A binder for the active-site face of thioredoxin, a small redox protein, meets a mixed chemical surface, where an exposed tryptophan and nonpolar loops lie beside charged side chains that are costly to strip of water. Here the target is a flowering-plant thioredoxin and the binder is a nanobody. All structures are predicted, and every effect described rests on a computed interface score rather than a measurement.

Target sequence: MGSSLSSSSTGDSSESSRVQAIHSSGEWRNHFNSLKNSSQLIVIDFTATWCGPCKMMAPIFADLAEKFTDVVFVKIDVDELMDVSREFGVQAMPTFVLLKQGKEVDKVVGAKKDELEKKIEMHRTPGC

Starting nanobody: EVQLLESGGGEVQPGGSLRLSCAASGFTVSTTTMSWYRQAPGKQREWVSTITKGGMLFYAESVKGRFTISRDNAKNTLYLQMSSLRAEDTAVYYCAKVVLIRHSRTGELDGILYWGQGTLVTVKP

Predicted structure:
């Protein structure tokens, strides 16, 4: 018999965070379609309630969202949105996918704070 | 009643292999997100691997390429095949059932874990 775990660490991001949580396929479709015509970089945090490294990265992701106000930051739970997670080929946790105009331009696999920040910086400017 | 019964632990040399089993009762493994965790002496319990209810497989960075999670639906049993074992893999390994709870107004998910009793894996120095 085991102990309970809670995903309460993500509650901070929903109160004042610039991280946009997507909870349904309909929300994803609407969000994705609205951003296809934008030159903004989109960063998707593929996360899970059972993933310790994902929970450690959550506040870091929120801090990055506050730093890069010209970038769209999204989180998706892989159990909640299985089809979207499969579409992006998510096979490791956490995975951060960087999109421009609906296309993957880069990816960070694992809880790699410095790599994620560097790649966001690289892609958020035109022509990168 | 949910029960999880781990087995297959033991002593192994570095580079060796072990297969852990988790026999489940009271629920169906094939439609449930299932995880393995481990706890080394003096350390916090850490996530190792998950097979989601949709069949996606995930691994902690430290075990990717060496461990394989799988399940046998006929036996209602979860497995962890461990290879290329290292001293740092020494731990009590726990099978866990993940119960996802959606908060009413936000739709946010919480994960509640039900644990087995654990099985000890010792990789000799």
């Amino acid at each position: 018999m085991g102990s309970s775990l809670s995903s309460s660490s993500t509650g901070d991001s929903s109160e004042s965070s610039r991280v946009q949580a997507i909870h349904s396929s309909g929300e994803w479709r609407n969000h994705f379609n609205s951003l296809k015509n934008s030159s903004q970089l989109i960063v998707i945090d593929f996360t899970a309630t059972w993933c310790g490294p994902c929970k450690m990265m959550a506040p870091i992701f929120a801090d990055l969202a506050e730093k890069f106000t010209d970038v769209v930051f999204v989180k998706i739970d892989v159990d909640e949105l299985m089809d979207v997670s499969r579409e992006f080929g998510v096979q490791a946790m956490p995975t951060f996918v960087l999109l421009k105009q609906g296309k993957e331009v880069d990816k960070v696999v694992g809880a790699k704070k410095d790599e994620l920040e560097k790649k966001i910086e690289m892609h958020r400017t035109p022509g990168c | 009643e949910v029960q999880l019964l781990e087995s297959g632990g033991g002593e192994v040399q570095p580079g060796g292999s072990l297969r852990l089993s988790c026999a489940a009762s009271g629920f169906t493994v094939s439609t449930t997100t299932m995880s393995w965790y481990r706890q080394a002496p003096g350390k916090q319990r850490e996530w190792v691997s998950t097979i989601t209810k949709g069949g996606m497989l995930f691994y902690a960075e430290s075990v990717k390429g060496r461990f394989t999670i799988s399940r046998d639906n006929a036996k209602n049993t979860l497995y962890l095949q461990m290879s290329s074992l290292r001293a740092e893999d020494t731990a009590v390994y726990y099978c866990a059932k993940v119960v996802l709870i959606r908060h009413s107004r936000t739709g946010e998910l919480d994960g509640i874990l039900y644990w087995g009793q654990g099985t000890l894996v010792t990789v000799k120095p």

Numbering is sequential along each chain and follows no antibody scheme. At the start, binder Y37, W47, T50, F58 and V98 surround target W50, while CDR3 reaches target D77, D79 and E80. All mutations are in the binder, and each design is compared with the best so far, called the reference.

## Design 1: D110→I

D110→I in CDR3 leaves the score essentially unchanged. Either side chain only grazes target T49. Elsewhere, binder Y59 gains backbone hydrogen bonds to target Q91 and M93, while bonds to target D79 and R86 disappear. The start remains the reference.

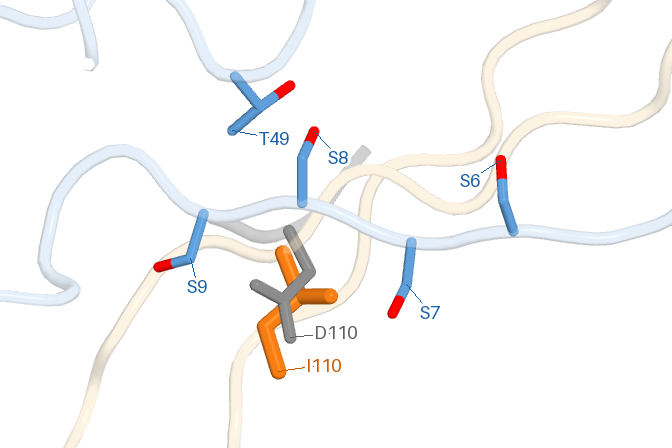
D110→I near target T49 and S6 to S9, with the old side chain gray, the new one orange and target residues blue. The close-ups each come from a single predicted structure, whose polar contacts are dashed; the text counts only contacts that most of the models share.

## Design 2: T50→I

T50→I in CDR2 is strongly disfavored by the calculation. Isoleucine still rests against target W50, but the nanobody shifts and its W47 loses contact with target C51. The larger, nonpolar side chain may fit this space poorly.

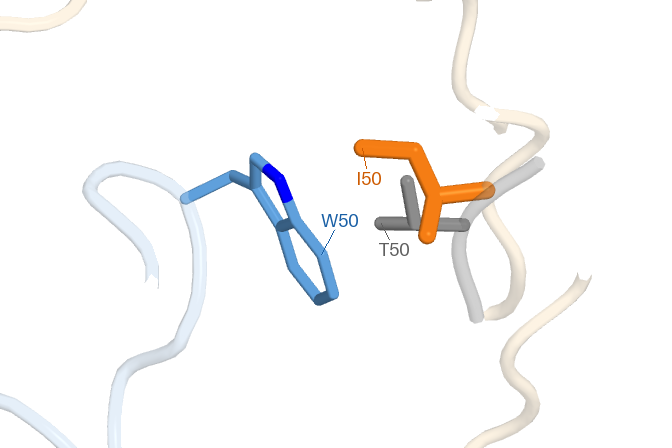
Binder T50→I beside target W50.

## Design 3: T50→K

With T50→K, the modelled interaction gets much weaker. Lysine makes no lasting contact with the target, and the nanobody docks differently. A long, charged side chain seems unable to take threonine's place against the indole ring of target W50.

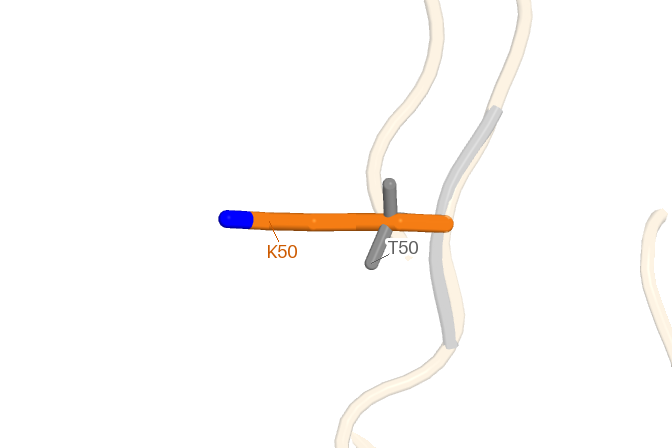
T50→K, with the old binder superimposed on the new pose.

## Design 4: G107→L + Y114→H

The CDR3 pair G107→L + Y114→H scores level with the reference and is not kept. Position 107 merely brushes target H23 before and after, and 114 has no stable partner. A new salt bridge from binder E108 to target K75 brings no net gain.

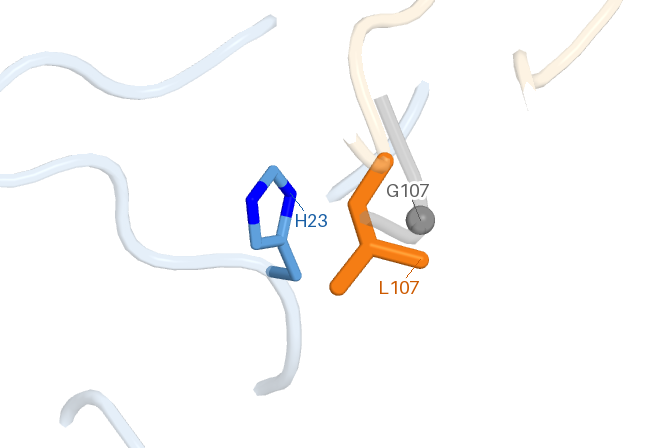
G107→L near target H23.

## Design 5: S30→G

S30→G in CDR1 scores above the reference and is carried forward. Neither residue engages the target, so the effect appears indirect, perhaps arising from glycine's backbone freedom. Binder Y59 gains backbone hydrogen bonds to target Q91 and M93, and binder E61 meets target G110, while bonds to target D79 and R86 are lost. Design 1 makes a similar exchange without benefit, so these contacts are an incomplete explanation.

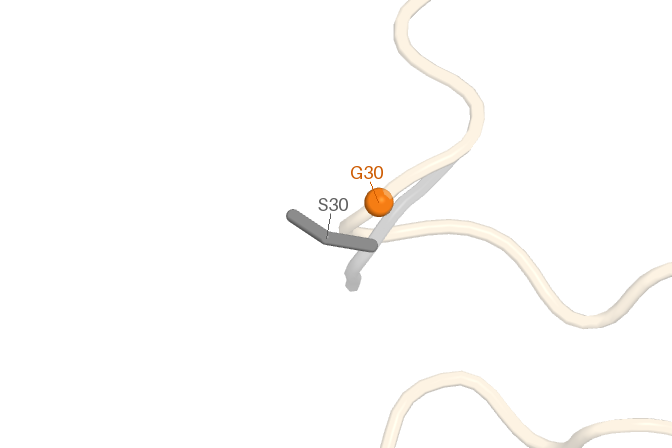
S30→G, with no target residue close enough to draw.

## Design 6: T50→V

T50→V is inferior by the score. Contact with target W50 persists, and binder T33 and T52 engage target D79, but binder Y59 loses its backbone bonds and binder W47 leaves target M93. Because valine nearly matches threonine in shape, the hydroxyl probably matters as well as size.

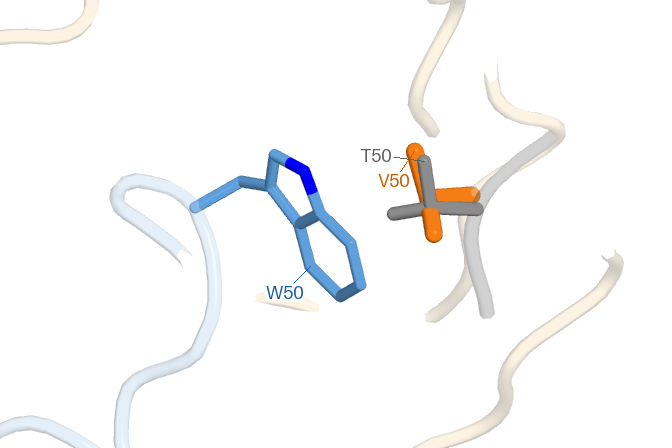
Binder T50→V against target W50.

## Design 7: Y59→H + E108→D

The calculation is indifferent to Y59→H + E108→D, and the reference stands. In CDR2, H59 lacks the backbone bonds to target Q91 and M93, while D108 in CDR3 just reaches target K75. The nanobody shifts, giving up a salt bridge to target K112 but regaining hydrogen bonds to target D79 and R86, which may compensate.

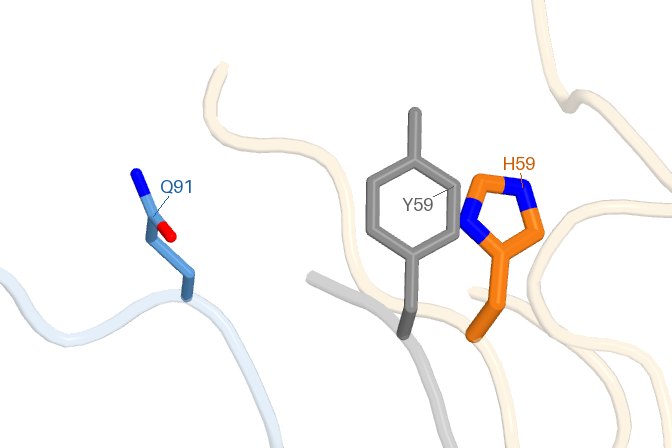
Y59→H near target Q91.

## Design 8: D110→L

D110→L scores far below the reference. Leucine, like aspartate, makes only glancing contact with target T49. The contacts do not explain this drop, particularly as isoleucine is neutral here in the starting nanobody.

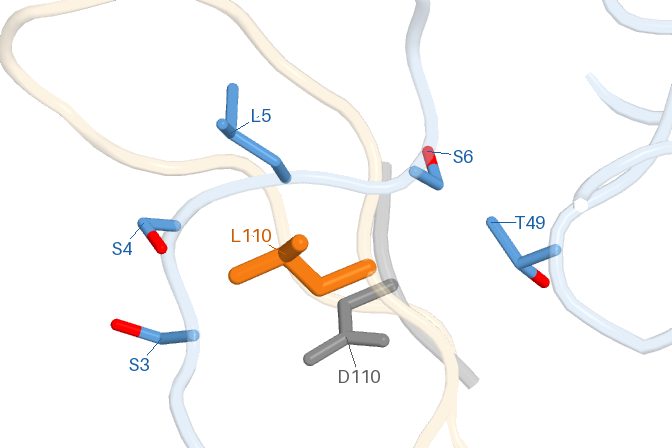
D110→L near target T49 and S3 to S6.

## Design 9: M56→Y

M56→Y in CDR2 makes no appreciable difference to the score and is set aside. Methionine lies along a target helix at M82, S85 and R86. Tyrosine keeps the M82 and R86 contacts and hydrogen bonds to the latter, possibly offsetting lost packing at target S85 and between binder E61 and target G110.

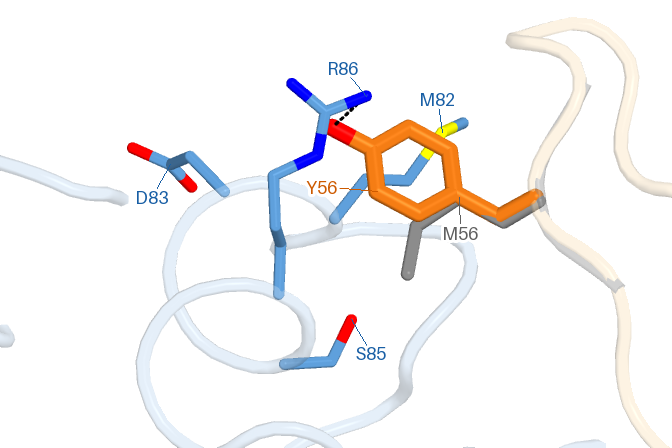
M56→Y beside target M82, D83, S85 and R86.

## Design 10: S35→R + G111→S

S35→R + G111→S is expected to hurt greatly. In the reference, S35 in CDR1 lightly touches target W50, and G111 in CDR3 skims target T49. The mutant cannot be placed reliably on the target. Arginine might crowd the tryptophan, but this design does not separate the two mutations.

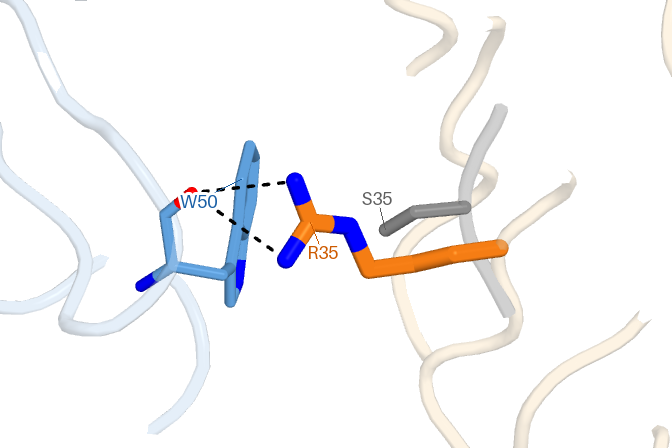
S35→R near target W50.

## Design 11: T50→Y

The calculation heavily disfavors T50→Y. It yields no dependable arrangement of the complex, so new contacts cannot be assigned. An aromatic ring plausibly needs more room than threonine occupies beside target W50.

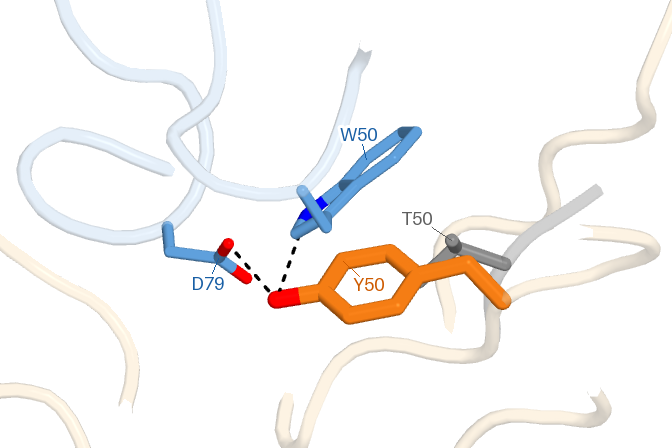
Binder T50→Y with target W50 and D79.

## Design 12: L100→D

L100→D in CDR3 makes the modelled interaction far weaker. Leucine lies against target D79, whereas aspartate hydrogen bonds to target T49 but brings negative charge close to target D77 and D79. Repulsion likely outweighs the new bond. The backbone bonds of binder Y59 and the salt bridge from binder E61 to target K112 also disappear.

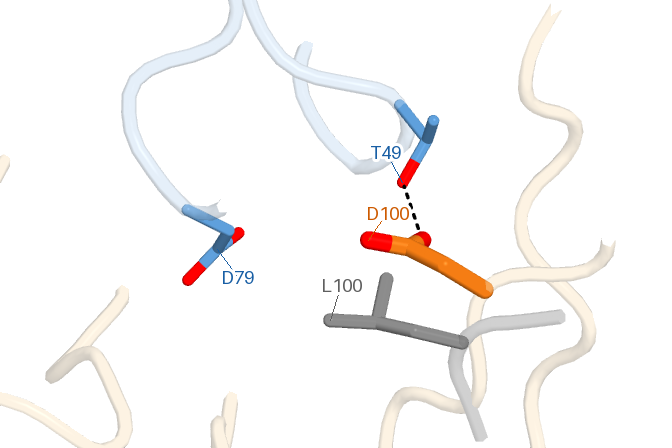
L100→D near target T49 and D79.

## Design 13: G111→Q

G111→Q scores about the same as the reference and is not retained. Where glycine hardly reaches target T49, glutamine packs against target T49 and W50 and hydrogen bonds to both backbones and the T49 side chain. The cost of ordering and desolvating a flexible amide may cancel these gains.

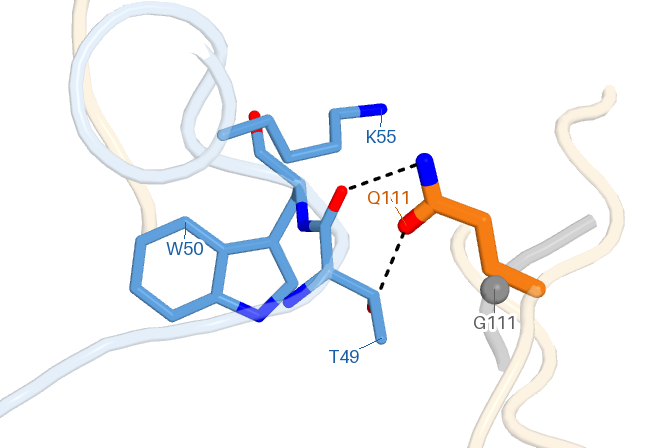
G111→Q with target T49, W50 and K55.

## Design 14: G111→H

G111→H is favored by the calculation and joins S30→G in the reference. Histidine hydrogen bonds to target T49 and packs against it and target W50, although binder K64 loses its bond to target Q91 and binder L109 leaves target T49. A rigid ring may make its contacts at less cost than glutamine does.

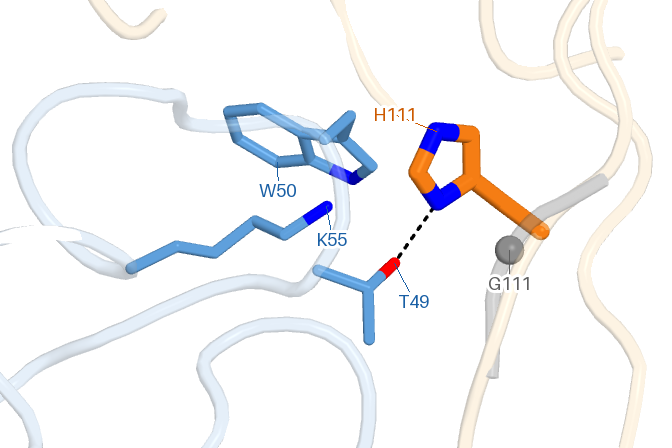
G111→H with target T49, W50 and K55.

## Design 15: F58→Y + H111→S

F58→Y + H111→S is superior by the score and becomes the reference. In CDR2, tyrosine preserves the ring contacts with target W50, V78, V90, Q91 and M93 and adds a hydrogen bond to target S85, which binder M56 no longer touches. Serine keeps the bond to target T49 without histidine's packing, and binder K64 recovers its bond to target Q91. Neither mutation can be credited alone.

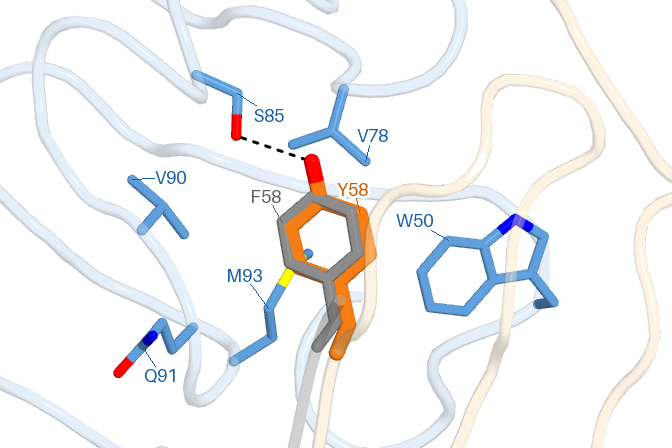
F58→Y among target W50, V78, S85, V90, Q91 and M93.

## Design 16: T50→Y

In this new background, T50→Y scores far below the reference. Tyrosine now packs against and hydrogen bonds to both target W50 and D79, where threonine touches only the tryptophan. The added contacts do not explain the loss, though excess bulk is again a plausible cause.

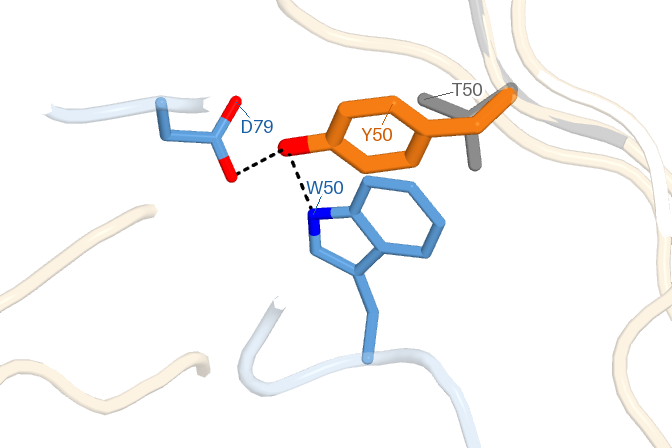
Binder T50→Y near target W50 and D79, with the old binder superimposed on the new pose.

## What the target asks of a binder

Design 15 is the best overall. It carries S30→G + F58→Y + G111→S relative to the start, scores far above it, and has a confidently predicted interface.

Final nanobody: EVQLLESGGGEVQPGGSLRLSCAASGFTVGTTTMSWYRQAPGKQREWVSTITKGGMLYYAESVKGRFTISRDNAKNTLYLQMSSLRAEDTAVYYCAKVVLIRHSRTGELDSILYWGQGTLVTVKP

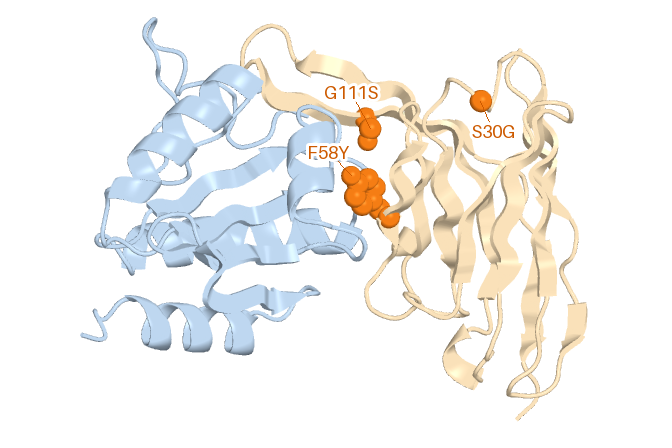
The final complex, with the target pale blue, the binder pale orange and side chains that differ from the start as orange spheres.

The predictions favor a close enclosure of target W50. Aromatic binder residues W47 and Y58 pack against it along with the smaller T50 and V98, while binder Y37 hydrogen bonds to its backbone. Position 50 appears to need a small, hydroxyl-bearing side chain, since threonine outscores all four replacements.

On one flank, the preferred model pairs the backbone of binder Y59 with target Q91 and M93, supported by binder E61 opposite target K112 and binder K64 at target Q91. On the acidic flank, it places binder L100 and L109 against the surface and binder R102 opposite target E80. Glycine is favored at binder position 30, as is histidine at 111, or serine there together with Y58.

The predictions argue against bulk or charge at binder position 50, a carboxylate at 100, leucine at 110 and the pair S35→R + G111→S. They also show that added hydrogen bonds do not by themselves ensure a stronger modelled interaction.